# Antibody variants against a DUF1491 domain-containing protein

How can an antibody cover a surface where oily and charged side chains lie side by side? This site, on a DUF1491 domain-containing protein from Rhodospirillales, is mostly helical and mixes hydrophobic residues with lysine, histidine and arginine. Burying the hydrophobic parts is generally favorable, while taking water away from the charged parts has a cost.

Target sequence: MTEPKLKAKLFVHAAIRRCSAQAIPVVVAKRGDEDAGTILVRVYRGGGLYDIWSQARDAKGTLGWLKASGAEPVPEDRAESYVTRARDVDWDLWVLDVDSLDGTVPFIDHVIPANL

Starting antibody Fv: VH: QVQLVQSGAEVKKPGASVKVSCKGSGYTFTDYLIHWVRQAPGQRLEWIGEIFIPLGWTYYNQKFKGRVTLTVDISASTAYMELSSLRSEDTAVYYCARFTISDDGHPYLDVWGQGTLVTVSS VL: DVVMTQSPLSLPVTPGEPASISCRSSQSINDEDPFTSLNWYLQKPGQSPQLLIYGISNRFSGVPDRFSGSGSGTDFTLKISRVEAEDVGVYYCMQMNITTPTFGQGTKVEIK

In silico complex, binder last:
Amino acid sequence: MTEPKLKAKLFVHAAIRRCSAQAIPVVVAKRGDEDAGTILVRVYRGGGLYDIWSQARDAKGTLGWLKASGAEPVPEDRAESYVTRARDVDWDLWVLDVDSLDGTVPFIDHVIPANL
Amino acid sequence: QVQLVQSGAEVKKPGASVKVSCKGSGYTFTDYLIHWVRQAPGQRLEWIGEIFIPLGWTYYNQKFKGRVTLTVDISASTAYMELSSLRSEDTAVYYCARFTISDDGHPYLDVWGQGTLVTVSS
Amino acid sequence: DVVMTQSPLSLPVTPGEPASISCRSSQSINDEDPFTSLNWYLQKPGQSPQLLIYGISNRFSGVPDRFSGSGSGTDFTLKISRVEAEDVGVYYCMQMNITTPTFGQGTKVEIK
Repeated sequence: MTEPKLKAKLFVHAAIRRCSAQAIPVVVAKRGDEDAGTILVRVYRGGGLYDIWSQARDAKGTLGWLKASGAEPVPEDRAESYVTRARDVDWDLWVLDVDSLDGTVPFIDHVIPANL
Repeated sequence: QVQLVQSGAEVKKPGASVKVSCKGSGYTFTDYLIHWVRQAPGQRLEWIGEIFIPLGWTYYNQKFKGRVTLTVDISASTAYMELSSLRSEDTAVYYCARFTISDDGHPYLDVWGQGTLVTVSS
Repeated sequence: DVVMTQSPLSLPVTPGEPASISCRSSQSINDEDPFTSLNWYLQKPGQSPQLLIYGISNRFSGVPDRFSGSGSGTDFTLKISRVEAEDVGVYYCMQMNITTPTFGQGTKVEIK
């Protein structure tokens, strides 16, 4: 418990700045808890297809990102269902919408491999 | 008390670089951002850029992009601003300031360093 | 970039009198927008800037209640109900948003 506690609002602000620096559109679709809220990212890949990224911790306890949508982008109805379910379970959740046709999300740096 | 303490005044020739340090104390350094702002003689304050300390992410005012580099040494609780290819119009007082966001979502700079005069002359 | 325009640029006052400083933005500023703020700073002679007001009207901790901020849209005002000798300096408005923060030109308040 000696590690710095990163407030969610500061991370979200920095993430938006980082997207802006690369001309990648991003909006806050839902505000979450300012301090401890987790972050869900919905990425528009074009053609009505989306990636969904969620925060998770790896085996060492390090915070990272898991592609919750799986290996392939999913249609809008499946993406919306995932986001709706996630919001229903976690009222503190932040949701960020990112427009990135090639799937680049500049603030997603530590990707957790899927273990199916 | 919360403090930001900057390195001392610098005199540089045109074309040189300068690196200004900003040491934070009295708070958890990685819980905030550091912004850099300058003020040339008789002119308004001008925002230079920011660094997100936990991950080293930077965002620069377009005016300075390509000449400014912001870095951080977390273990020393110190942020740095390096400005290259100096010219006479870069003569200014350079400030670091601590950035946060209120509980209502309003960003602000609450604690400022004392300023570092950088003079660029031939 | 959002251009911030202050008036007046120079404001001589007599101690005990009120002072009012205007700040106009080239684009509307809605403080309910995420990560958006209209702030006021005072730079006393020979000192670094200090925060007075954030989010249009919120006094920062330790700031005397003679300072108040108001406004909406593109028009914002800082008021000092009774100017004291220690209030001399240059006052700046500042907008912060998810792009480049910008400052007004400053208003120099001095005792005459």

All structures and binding effects described here are inferred by computation, not observed in experiments. Numbering runs sequentially along each chain rather than by an antibody scheme. Each candidate is made from, and compared with, the best design so far, called the template.

1. Problem: Heavy-chain Leu55 to Arg and Trp57 to Glu are made together in CDR-H2. The leucine only grazes target Phe11, while the tryptophan lies against target Phe11, Ala14, Arg18 and Phe107. What follows? Solution: A large predicted loss, so the template stays. The glutamate forms a salt bridge with target Arg18, and the arginine forms one with target Asp109 but sits near the like charge of Arg18. The ion pairs probably cannot replace broad aromatic packing, though neither edit is tested alone.

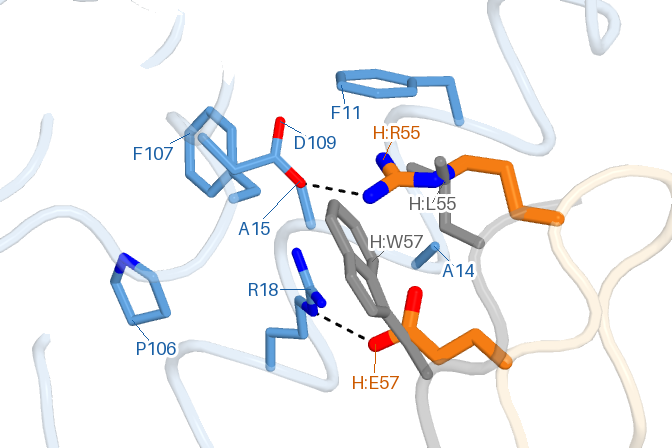
Heavy-chain Leu55 to Arg and Trp57 to Glu near target Phe11, Arg18, Phe107 and Asp109, with old side chains gray, new ones orange and target residues blue. Only one of the repeated predictions is pictured each time, with dashes for its possible hydrogen bonds; a bond that most other predictions lack is treated as absent in the text.

2. Problem: Heavy-chain Phe99, in CDR-H3, rests against target Leu10 and His13. What does Phe99 to Tyr do? Solution: It is expected to reduce affinity and is dropped. The tyrosine keeps both contacts and hydrogen-bonds to target His13, but heavy-chain Ile101 loses its packing against that histidine. The added hydroxyl may crowd this spot.

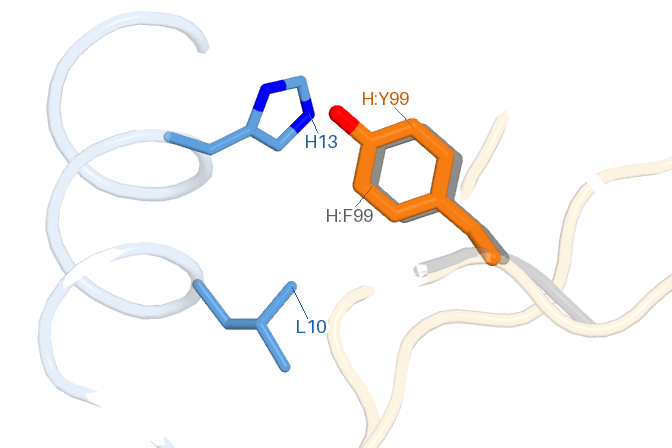
Heavy-chain Phe99 to Tyr, with target Leu10 and His13.

3. Problem: Light-chain Asn97 to Trp enlarges a CDR-L3 residue that only brushes target Arg17. How does the candidate fare? Solution: It comes out level in the prediction, and the template stands. The tryptophan also has only marginal contact with target Arg17, so its ring apparently finds little to cover.

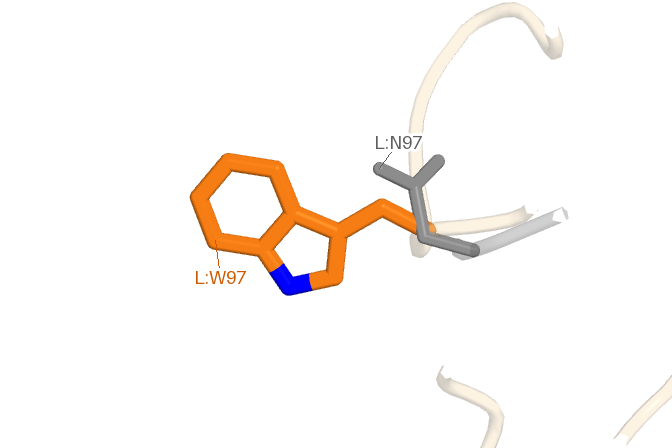
Light-chain Asn97 to Trp, with no target residue near enough to be drawn.

4. Problem: Heavy-chain Gly105, in CDR-H3, has no lasting contact with the target. What is the effect of Gly105 to Leu? Solution: The edit is expected to enhance affinity, and this candidate becomes the template. The leucine lies against target Arg31 and Trp94. Covering the indole and the arginine's hydrocarbon stem plausibly outweighs a new closeness between two acids, heavy-chain Asp103 and target Asp35.

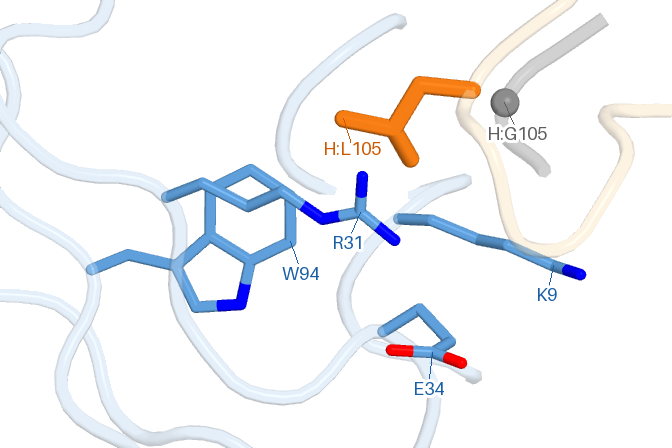
Heavy-chain Gly105 to Leu, with target Lys9, Arg31, Glu34 and Trp94.

5. Problem: Heavy-chain Asp31 to Tyr, in CDR-H1, is paired with light-chain Thr99 to Trp, in CDR-L3. The aspartate skims target Lys5 and Leu10, and the threonine has a backbone hydrogen bond with target Arg17. What results? Solution: Predicted affinity is about the same, and neither edit is kept. The tyrosine meets target Lys5 and the tryptophan meets target Ser20, but the hydrogen bond goes, as does the contact of heavy-chain Phe52 with target Leu10. These changes may cancel.

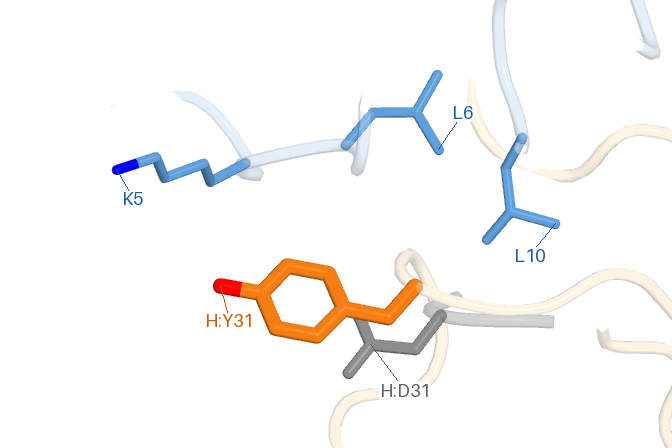
Heavy-chain Asp31 to Tyr, with target Lys5, Leu6 and Leu10.

6. Problem: Heavy-chain Phe52 to Leu, in CDR-H2, comes with heavy-chain Phe99 to Ser. The first ring covers target Leu6, Leu10, Phe11 and Ala14, and the second covers target Leu10 and His13. Where does this candidate land? Solution: It comes out ahead in the prediction, and both edits enter the template. The leucine retains target Leu6 and Ala14, while the serine makes no stable contact. Heavy-chain Leu55 now settles against target Leu6 and Phe11, and light-chain Glu32 gains a backbone hydrogen bond with target Arg31 as heavy-chain Asp103 loses one. Smaller side chains may let the loops seat better, but neither edit can be credited separately.

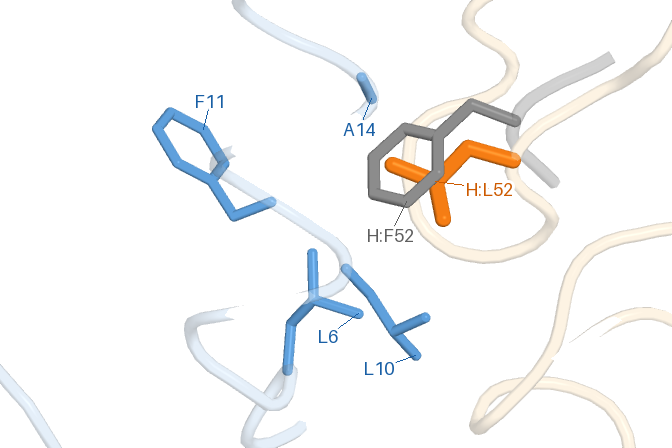
Heavy-chain Phe52 to Leu, with target Leu6, Leu10, Phe11 and Ala14.

7. Problem: Heavy-chain Thr100, in CDR-H3, lightly touches target Leu10. How does Thr100 to Ile compare? Solution: It gives a predicted loss and is set aside. The isoleucine has no persistent target contact. Heavy-chain Leu55 slips off target Leu6, while heavy-chain Tyr59 and Leu105 gain packing with target Ser20 and Lys9, respectively. These mixed shifts do not clearly explain the result.

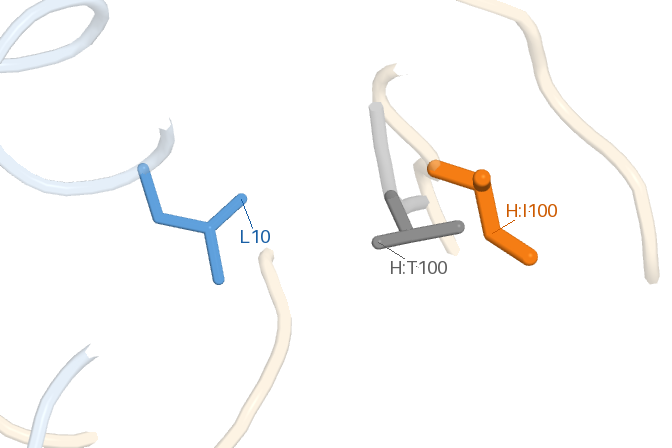
Heavy-chain Thr100 to Ile, with target Leu10.

8. Problem: Heavy-chain Asp104 to Ser and Leu105 to Asn alter neighbors in CDR-H3. The aspartate just reaches target Arg31, and the leucine rests on target Arg31 and Trp94. What happens? Solution: The pair is expected to reduce affinity sharply, leaving the template as it is. Both new side chains make only glancing contact, and heavy-chain Asp103 loses its salt bridge with target Lys9. Lost leucine packing is a likely contributor, given candidate 4, although the serine may share responsibility.

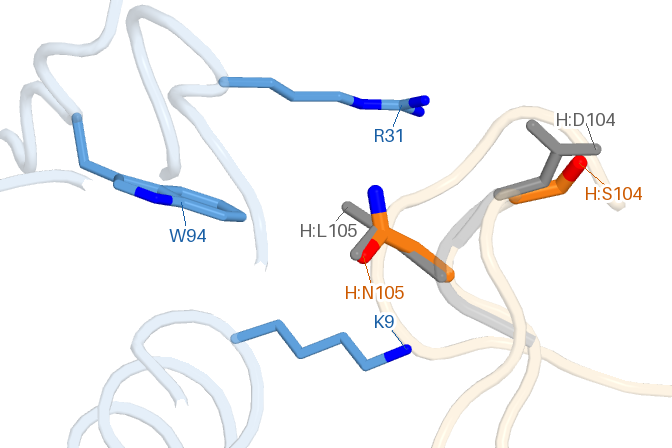
Heavy-chain Asp104 to Ser and Leu105 to Asn, with target Lys9, Arg31 and Trp94.

9. Problem: Heavy-chain Glu50, in CDR-H2, lies against target Arg17 and forms a salt bridge with it. What does Glu50 to Arg bring? Solution: The candidate falls far behind in the prediction and is discarded. The modelled pose is too uncertain for new contacts to be described. Replacing an ion pair with two positive charges is the probable cause.

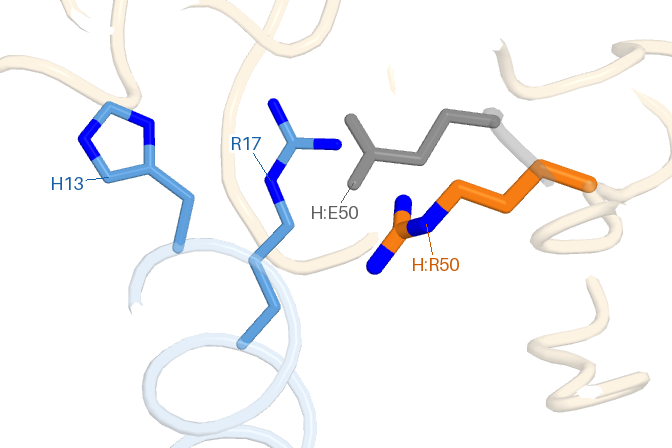
Heavy-chain Glu50 to Arg, with target His13 and Arg17.

10. Problem: Heavy-chain Glu50 to Asn puts a neutral amide in place of the same partner of target Arg17. What is the outcome? Solution: The predicted loss is large, so the glutamate stays. The asparagine hardly reaches target Arg17, and light-chain Thr99 loses its backbone hydrogen bond with that residue. Together, the two substitutions suggest that avoiding repulsion is not enough, and that the glutamate's charge and reach matter.

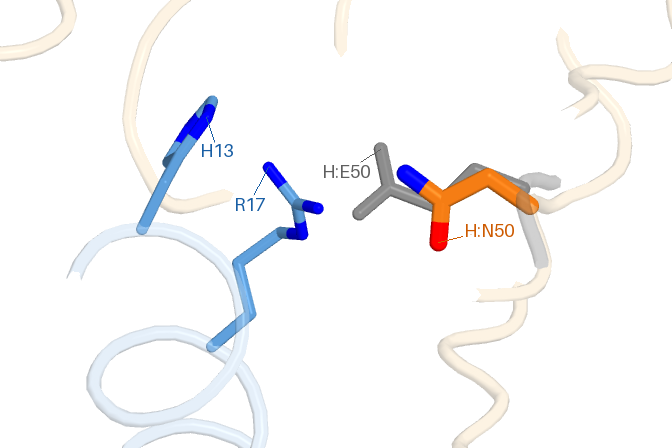
Heavy-chain Glu50 to Asn, with target His13 and Arg17.

11. Problem: Light-chain Pro101, in CDR-L3, makes faint contact with target Arg17. How does Pro101 to Asp fare? Solution: A predicted gain makes this the new template. The aspartate forms a salt bridge with target Arg17, and heavy-chain Trp47, in the framework, now lies against the same arginine. Heavy-chain Trp57 also reaches target Ala15. A guanidinium group can engage more than one carboxylate, which probably repays the loss of its backbone hydrogen bond with light-chain Thr99.

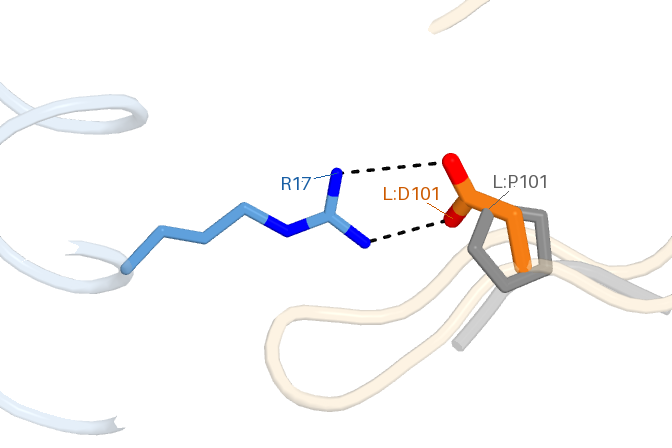
Light-chain Pro101 to Asp, with target Arg17.

12. Problem: Heavy-chain Leu109 to Phe changes a CDR-H3 residue with no consistent target contact. What follows? Solution: Affinity is expected to stay about the same, and the leucine is retained. The phenylalanine does not engage the target either, which likely explains the indifference.

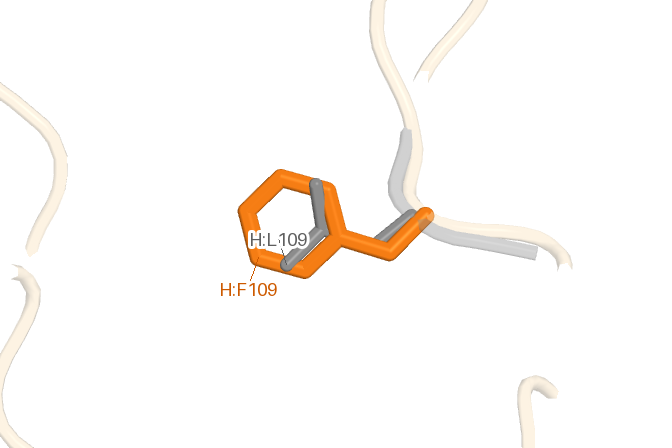
Heavy-chain Leu109 to Phe, with no target residue within drawing range.

13. Problem: Light-chain Ile98, in CDR-L3, sits against target Ile16 and Arg17 and has a backbone hydrogen bond with the latter. What does Ile98 to Leu do? Solution: The prediction is roughly a tie, and the template is unchanged. The leucine keeps the hydrogen bond and the packing with target Ile16, though not with Arg17. Side chains of similar size and oiliness seem to serve about equally here.

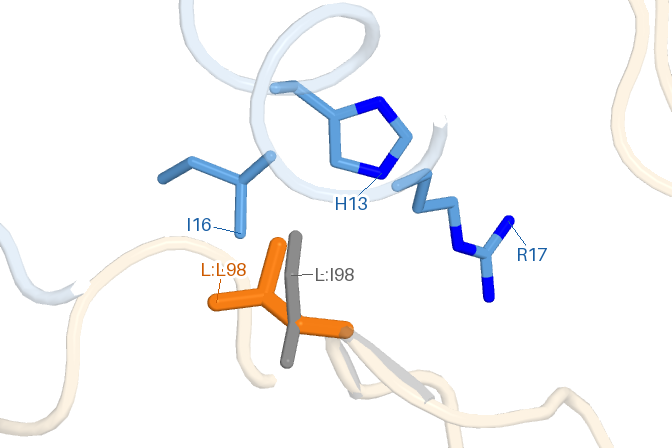
Light-chain Ile98 to Leu, with target His13, Ile16 and Arg17.

14. Problem: Light-chain Asp101 forms a salt bridge with target Arg17. What is the effect of Asp101 to Trp? Solution: It is expected to reduce affinity greatly and is not adopted. The indole lies against target Arg17, but the salt bridge is gone, along with the hydrogen bond from heavy-chain Tyr59 to target Ser20. Packing appears to be a poor substitute for charge here, and the bulk may disturb neighbors.

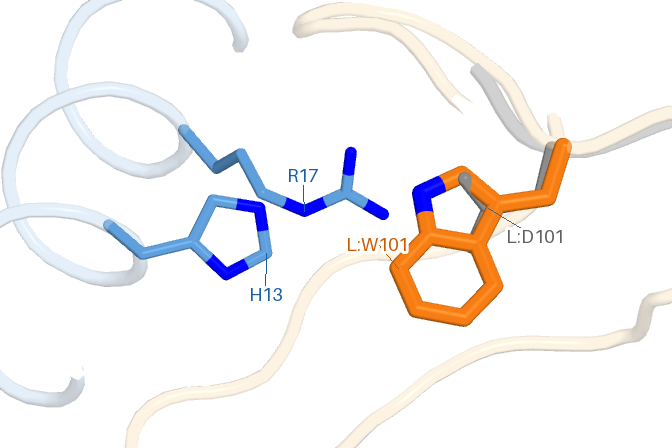
Light-chain Asp101 to Trp, with target His13 and Arg17.

15. Problem: Heavy-chain Tyr59, in CDR-H2, covers target Arg17 and Ala21 and hydrogen-bonds to target Ser20. How does Tyr59 to Arg compare? Solution: It comes out far behind in the prediction, so the tyrosine remains. The arginine keeps both packing partners and trades the Ser20 bond for one to the backbone of target Arg17, but brings a positive charge close to that residue. Repulsion may be why target Arg17 also loses its packing with heavy-chain Trp47 and its hydrogen bond with light-chain Ile98.

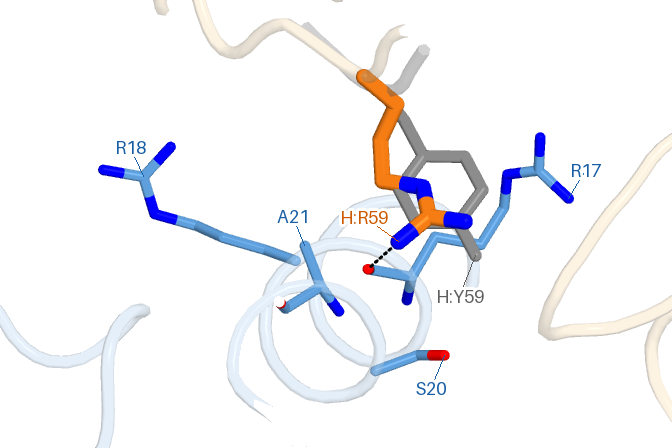
Heavy-chain Tyr59 to Arg, with target Arg17, Arg18, Ser20 and Ala21.

16. Problem: Light-chain Phe35, in CDR-L1, nestles among target Val12, His13, Ile16 and Trp94. What comes of Phe35 to Gln? Solution: The result is a predicted loss, and the edit is left out. The glutamine touches and hydrogen-bonds to target His13 but gives up the other partners. A polar bond probably does not compensate for uncovering this hydrophobic patch.

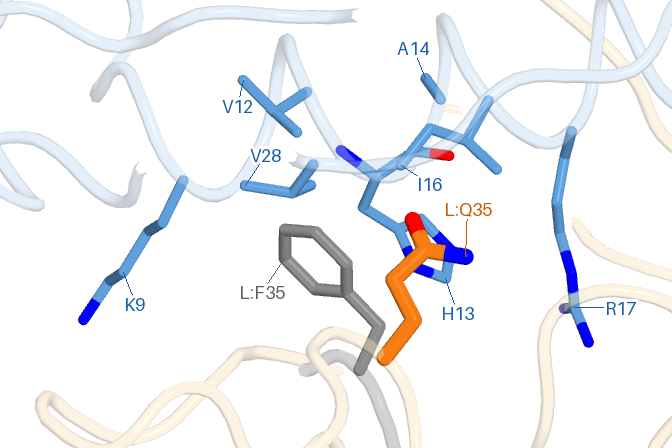
Light-chain Phe35 to Gln, with target residues including Val12, His13 and Ile16.

The best design overall is candidate 11, which comes out far ahead of the start in the prediction and has a confidently modelled interface. It carries heavy-chain Phe52 to Leu, Phe99 to Ser and Gly105 to Leu, together with light-chain Pro101 to Asp.

Final antibody Fv: VH: QVQLVQSGAEVKKPGASVKVSCKGSGYTFTDYLIHWVRQAPGQRLEWIGEILIPLGWTYYNQKFKGRVTLTVDISASTAYMELSSLRSEDTAVYYCARSTISDDLHPYLDVWGQGTLVTVSS VL: DVVMTQSPLSLPVTPGEPASISCRSSQSINDEDPFTSLNWYLQKPGQSPQLLIYGISNRFSGVPDRFSGSGSGTDFTLKISRVEAEDVGVYYCMQMNITTDTFGQGTKVEIK

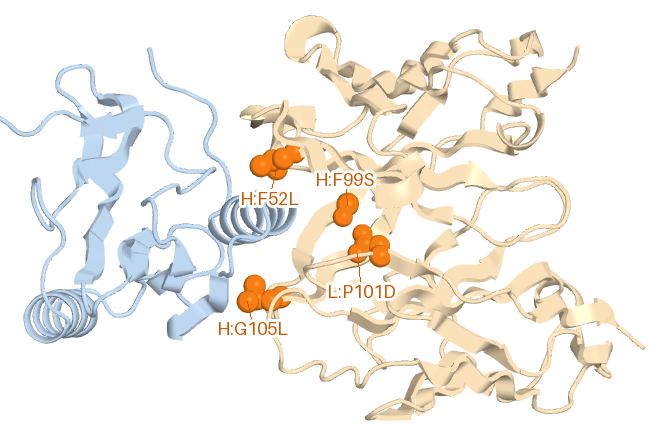
The whole final complex, with the target pale blue, the antibody pale orange and the side chains that differ from the start as orange spheres.

Against this target, the predictions favor acidic partners for target Arg17, supplied by heavy-chain Glu50 and light-chain Asp101. Uncharged side chains complete its surroundings: heavy-chain Trp47 and Tyr59, with isoleucine or leucine at light-chain position 98. They also favor hydrophobic cover, with heavy-chain Leu105 on target Arg31 and Trp94, and light-chain Phe35 on the patch around target Val12 and Ile16. Heavy-chain Leu55 and Trp57 appear to serve the same role around target Phe11, although they are tested only together. Heavy-chain Ile101 and Asp103 hold target Lys9 in the model but are never varied.

Added bulk is no general advantage: leucine and serine at heavy-chain positions 52 and 99 are favored, as a pair, over two phenylalanines, and aromatic rings at marginal positions bring no predicted gain. The changes to avoid, by these predictions, are removing either acid beside target Arg17, placing a positive charge near it, and making light-chain Phe35, heavy-chain Leu105 or the heavy-chain Leu55 and Trp57 pair polar, even when that adds a hydrogen bond or salt bridge.